Interviewer: What chemical problem does this site pose?

Designer: The target, UPF0342 protein IV68_GL000114 from Weissella, offers a largely helical surface where greasy side chains lie among glutamates and glutamines. An antibody must cover the former without stranding the latter. All structures and changes in binding here come from computation, not measurement.

Interviewer: The target sequence is: MVNIFDNVNAVATDLRETPQFKNLAEALKQVRANEEANTLFTNFQKAQYALNQAIQSGQEPEEAQMKEWQTIASDMEKFDELKRLMESEQALNQLLTQINNTITQPISELYAQK

The starting antibody Fv, numbered sequentially along each chain, is: VH: QVQLVQSGAEVKKPGSSVKVSCKASGGSFRAYSISWVRQAPGQGLEWMGWIRLLGGFTNYAQKFQGRVIITADESSNTAYMELNSLKSEDTAVYYCAKNYGLLGLFAYRYPPPPFNIWGQGTMVTVSS VL: DIVLTQTPLSLPVSLGDQASISCRSSQSLLLLNGDNSLHWYLQKPGQSPKLLIYKVSNRYSGVPDRFSGSGSGTDFTLKISRVEAEDLGVYFCSQITLNYPATFGAGTKLELK

What does heavy-chain K98R/Y100K do in CDR-H3?

Designer: It is predicted to bind far more weakly. Originally, K98 forms a salt bridge with target E60, while Y100 hydrogen-bonds to E60 and rests against target I55, P61 and M66. The variant has no reliable docked structure, so neither substitution can be singled out.

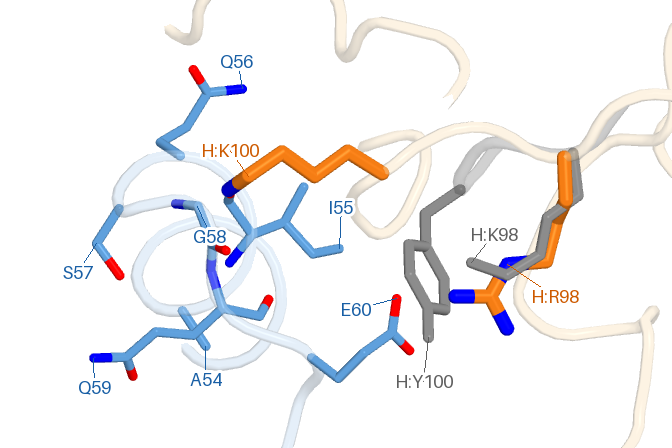
Heavy-chain K98R/Y100K overlaid on the earlier pose near target I55 and E60, with old side chains gray, new ones orange and target residues blue. In every panel, a dashed line is a polar contact in that particular model; only those that persist from model to model count as bonds in the text.

Interviewer: And heavy-chain L103I/F106M, in the same loop?

Designer: It ranks about the same. Isoleucine keeps leucine's contacts with target F44 and M86 and its backbone hydrogen bond to Q48. Methionine covers target Y49 and N52 as phenylalanine does, adding Q48. These hydrophobic replacements seem to do similar jobs.

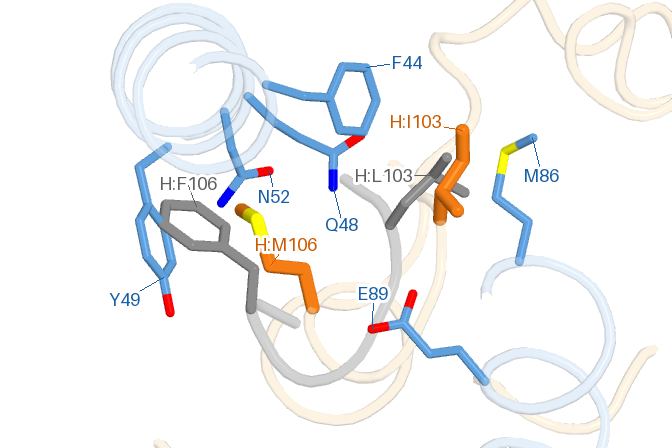
Heavy-chain L103I/F106M with target F44, Q48, Y49, N52 and M86.

Interviewer: What about heavy-chain Y100S alone?

Designer: That is expected to reduce affinity. Serine still touches target I55 but loses P61, M66 and the hydrogen bond to E60, and the antibody shifts. Tyrosine probably matters because it combines a broad ring with a far-reaching hydroxyl.

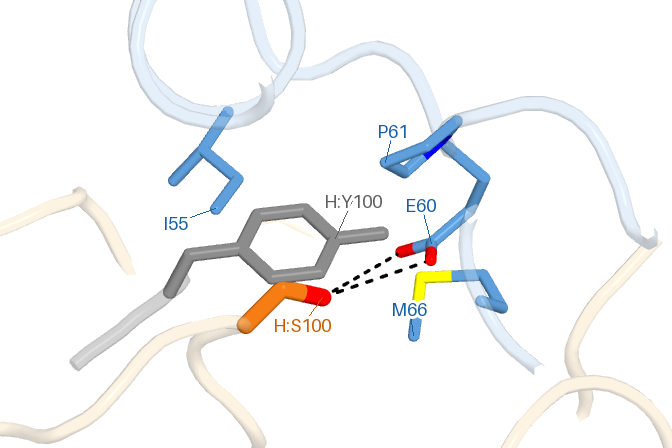
Heavy-chain Y100S with target I55, E60, P61 and M66.

Interviewer: How does heavy-chain G104S fare, also in CDR-H3?

Designer: Predicted affinity hardly moves. Glycine grazes target E89 and serine grazes Q48, so neither engages much.

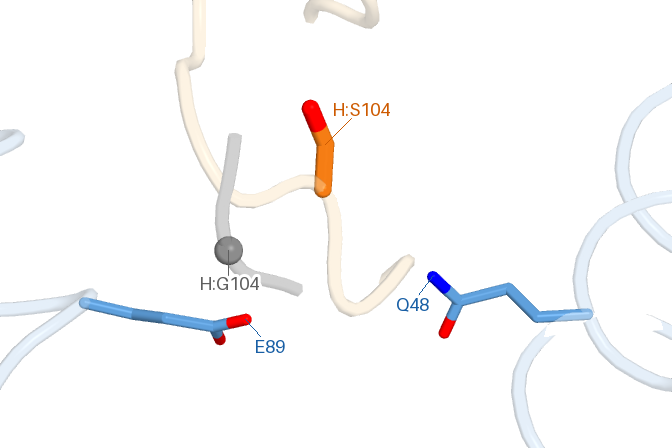
Heavy-chain G104S with target Q48 and E89.

Interviewer: What happens with heavy-chain L103F/F106S?

Designer: It ranks level with the starting design. F103 keeps leucine's contacts and adds target E89, while S106 gives up target Y49 and N52. A gain may be cancelling a loss, but the pair cannot establish that.

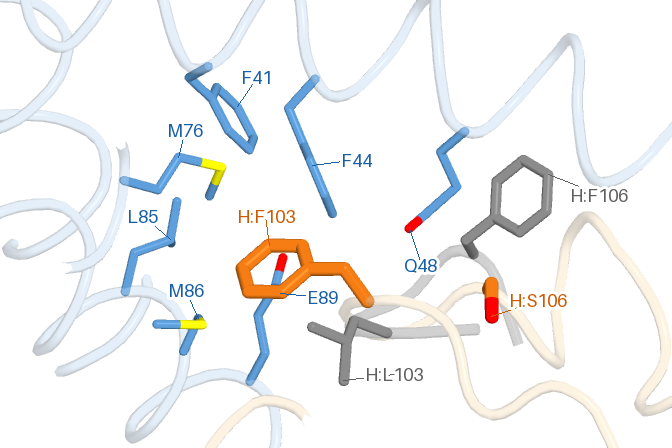
Heavy-chain L103F/F106S with target F44, Q48, M86 and E89.

Interviewer: And a charge in CDR-H3, heavy-chain G101R?

Designer: No real change in affinity is expected. Glycine only brushes target Q48, and arginine only brushes W69, finding no acidic partner.

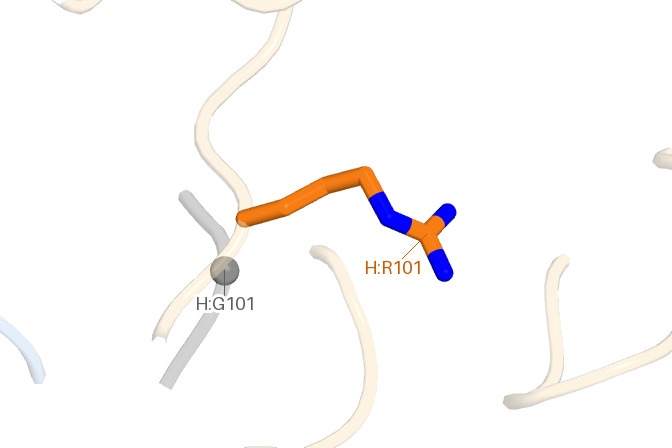
Heavy-chain G101R, with no target residue close enough to draw.

Interviewer: What about heavy-chain Y108W with light-chain Y100F, in the two CDR3 loops?

Designer: The ranking holds steady. Heavy-chain Y108 lies against target L96, whereas the bulkier tryptophan merely skims N93. Neither ring at light-chain 100 makes lasting contact.

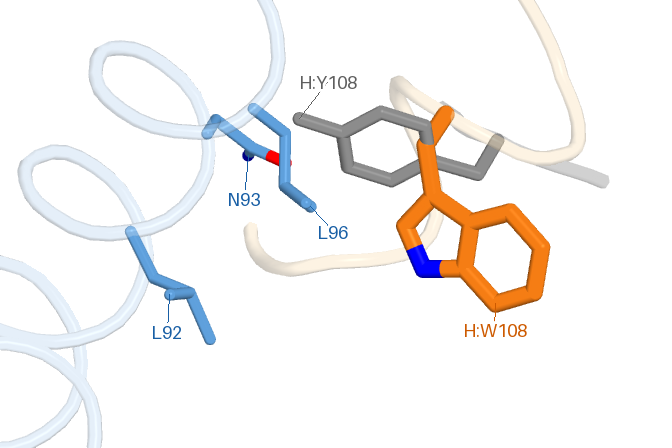
Heavy-chain Y108W with target L92, N93 and L96.

Interviewer: And light-chain Y54V, in the framework?

Designer: It is predicted to bind about as tightly. Tyrosine hydrogen-bonds to the backbone of target S57 and G58; valine cannot, and leans on Q56 instead. Those bonds appear dispensable, or are offset elsewhere. The starting design remains the best design so far.

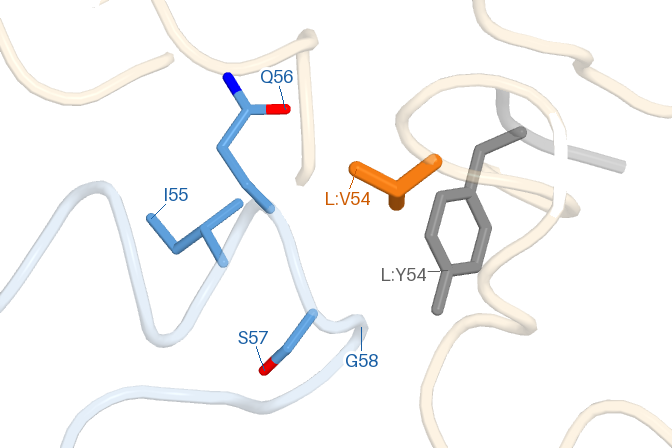
Light-chain Y54V with target Q56, S57 and G58.

Interviewer: What does heavy-chain G55F do in CDR-H2?

Designer: It is expected to enhance affinity. Glycine has no steady contact, whereas phenylalanine settles against target M76, E77, K83 and M86, and its backbone hydrogen-bonds to E77. Methionines and the hydrocarbon stem of lysine suit an aromatic ring, so covering that surface plausibly explains the gain. This becomes the best design so far.

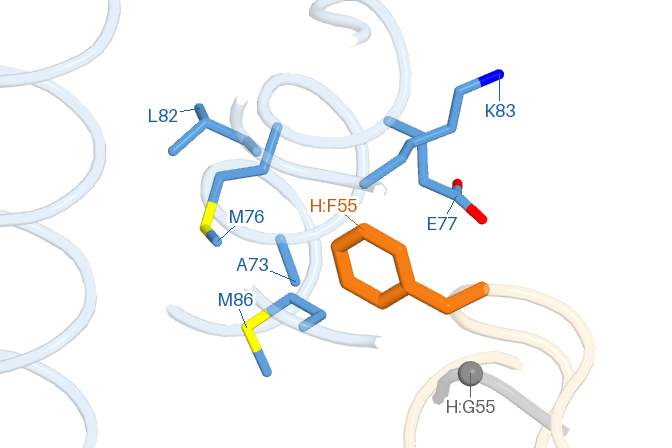
Heavy-chain G55F with target M76, E77, K83 and M86.

Interviewer: On that background, what about heavy-chain S28Y in CDR-H1?

Designer: It ranks much the same and is not kept. Serine scarcely reaches target M66 and Q70. Tyrosine lies along both, touches K67 and hydrogen-bonds to E63. However, CDR-H3 loses contacts with target Q48, I55 and Q56, perhaps offsetting that.

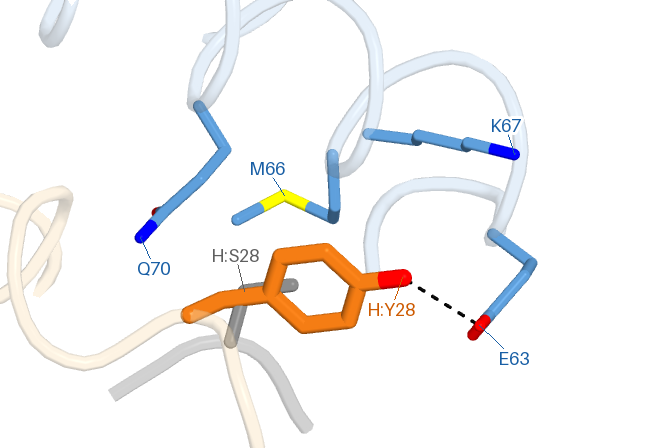
Heavy-chain S28Y with target E63, M66, K67 and Q70.

Interviewer: And heavy-chain L54R/K98G, spanning CDR-H2 and CDR-H3?

Designer: That ranks far worse. L54 sits against target W69 and A73; arginine leaves W69 and forms a salt bridge with E77. G98 loses lysine's salt bridge to target E60, and heavy-chain Y100 and N116 also lose contacts there. Either substitution could be responsible.

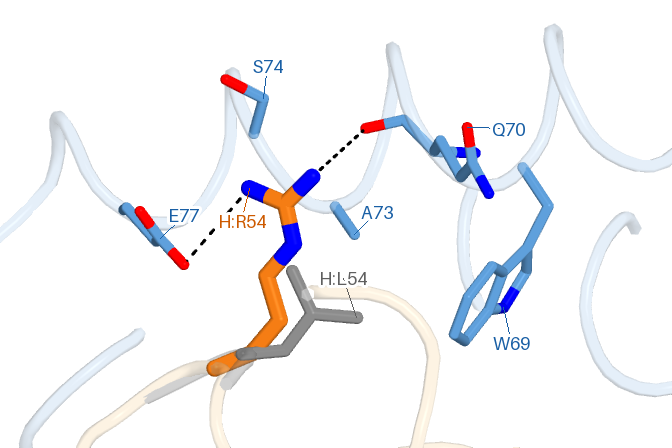
Heavy-chain L54R with target W69, Q70, A73, S74 and E77.

Interviewer: What about heavy-chain R30L in CDR-H1 with light-chain L98G in CDR-L3?

Designer: Together they are predicted to bind more tightly. R30 has a salt bridge to target E77 and a hydrogen bond to S74. Leucine instead lies along target Q70, A73, S74 and E77, and the backbones of heavy-chain 29 and 30 now hydrogen-bond to Q70. Light-chain G98 gives up leucine's contact with target N100. A snugger CDR-H1 may outweigh an exposed salt bridge, though neither substitution is isolated. Both join G55F in the best design so far.

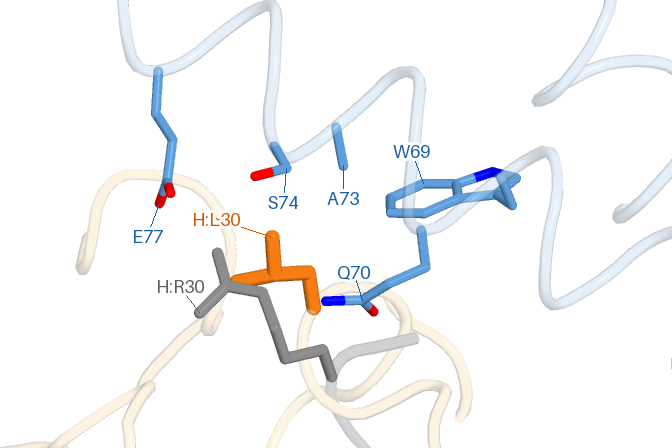
Heavy-chain R30L with target Q70, A73, S74 and E77.

Interviewer: How does heavy-chain F57L fare in CDR-H2?

Designer: It is expected to make little difference, so phenylalanine stays. Leucine retains target M86, E87 and Q90 but loses K83. A smaller hydrophobic side chain seems adequate here.

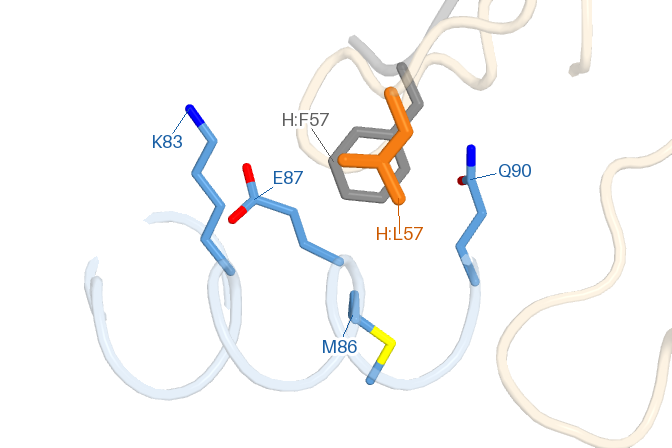
Heavy-chain F57L with target K83, M86, E87 and Q90.

Interviewer: And heavy-chain L103F by itself?

Designer: It is expected to help. In this background leucine rests on target M86. Phenylalanine also reaches F41, F44, M76, L85 and E89, keeping the backbone hydrogen bond to Q48. The ring probably fills this mostly hydrophobic pocket more completely. Its earlier neutral showing involves both F106S and a different background, and either could explain the difference. It enters the best design so far.

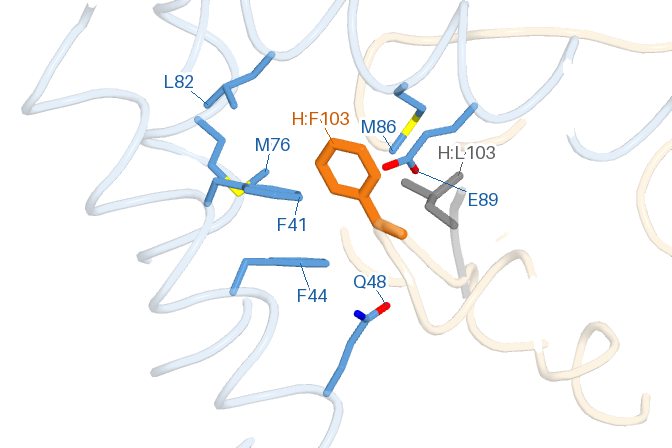
Heavy-chain L103F with target F41, F44, Q48, M76, M86 and E89.

Interviewer: What does heavy-chain S28Y do in this setting?

Designer: Again it ranks about the same and is left out. Serine now hydrogen-bonds to target Q70 and the backbone of M66 and Q70. Tyrosine trades those bonds for broader contact along E63, M66, K67 and Q70, apparently an even exchange.

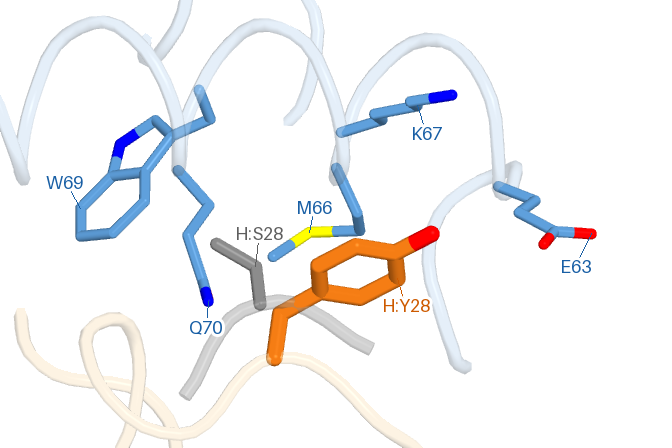
Heavy-chain S28Y with target E63, M66, K67 and Q70.

Interviewer: And heavy-chain L54R alone?

Designer: It is predicted to bind far more weakly. Leucine touches target F44, A73, E77 and M86. Arginine gains a salt bridge to E77 but abandons F44 and M86, and CDR-H1 loses its backbone hydrogen bonds to target Q70. The ion pair seemingly cannot repay the disturbed fit. This substitution could also account for much of the predicted loss with L54R/K98G.

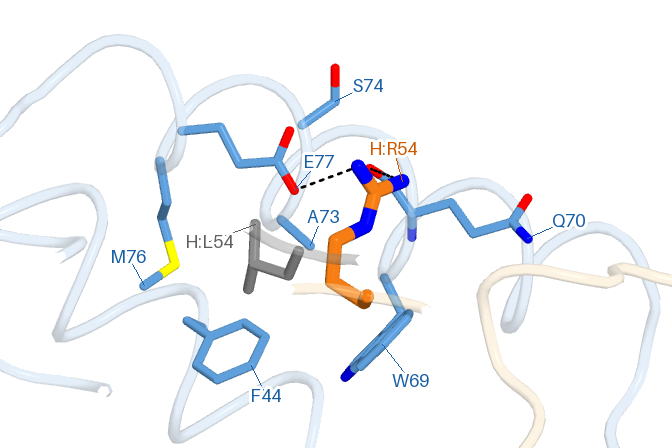
Heavy-chain L54R with target F44, W69, Q70, A73 and E77.

Interviewer: Which design ranks best overall?

Designer: The one with heavy-chain R30L/G55F/L103F and light-chain L98G. It ranks far better than the start, with a confidently predicted interface.

Its sequence is: VH: QVQLVQSGAEVKKPGSSVKVSCKASGGSFLAYSISWVRQAPGQGLEWMGWIRLLFGFTNYAQKFQGRVIITADESSNTAYMELNSLKSEDTAVYYCAKNYGLFGLFAYRYPPPPFNIWGQGTMVTVSS VL: DIVLTQTPLSLPVSLGDQASISCRSSQSLLLLNGDNSLHWYLQKPGQSPKLLIYKVSNRYSGVPDRFSGSGSGTDFTLKISRVEAEDLGVYFCSQITGNYPATFGAGTKLELK

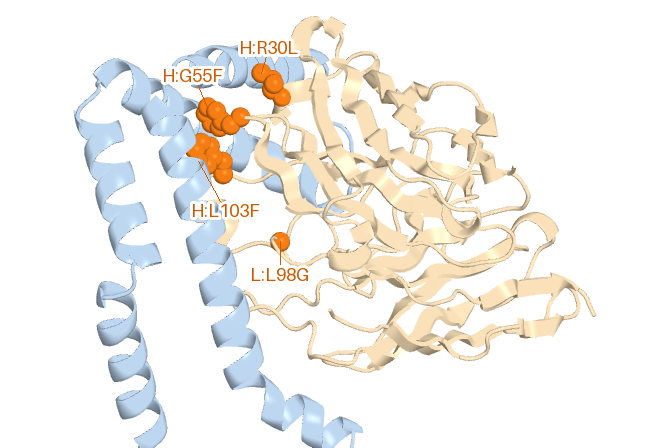
The whole final complex, with the target pale blue, the antibody pale orange and side chains differing from the start as orange spheres.

Interviewer: So what does this target want from a binder?

Designer: The predictions favor hydrophobic coverage of the surface around target F44, M76 and M86, using phenylalanines at heavy-chain 55 and 103 and leucine at 54. Heavy-chain 57 accepts phenylalanine or leucine. They also favor heavy-chain L30 along the helix bearing target Q70, though that evidence is shared with light-chain G98.

At target E60, they favor keeping heavy-chain Y100, with its ring and hydroxyl. Heavy-chain K98 supplies a salt bridge there, but is never changed alone.

Avoid serine at heavy-chain 100, the K98R/Y100K pair, and arginine at heavy-chain 54, even though it pairs with target E77. The extra bulk tried at heavy-chain 28, 101, 104 and 108 brings no predicted gain. Larger side chains appear to pay where they fill hydrophobic space on the target.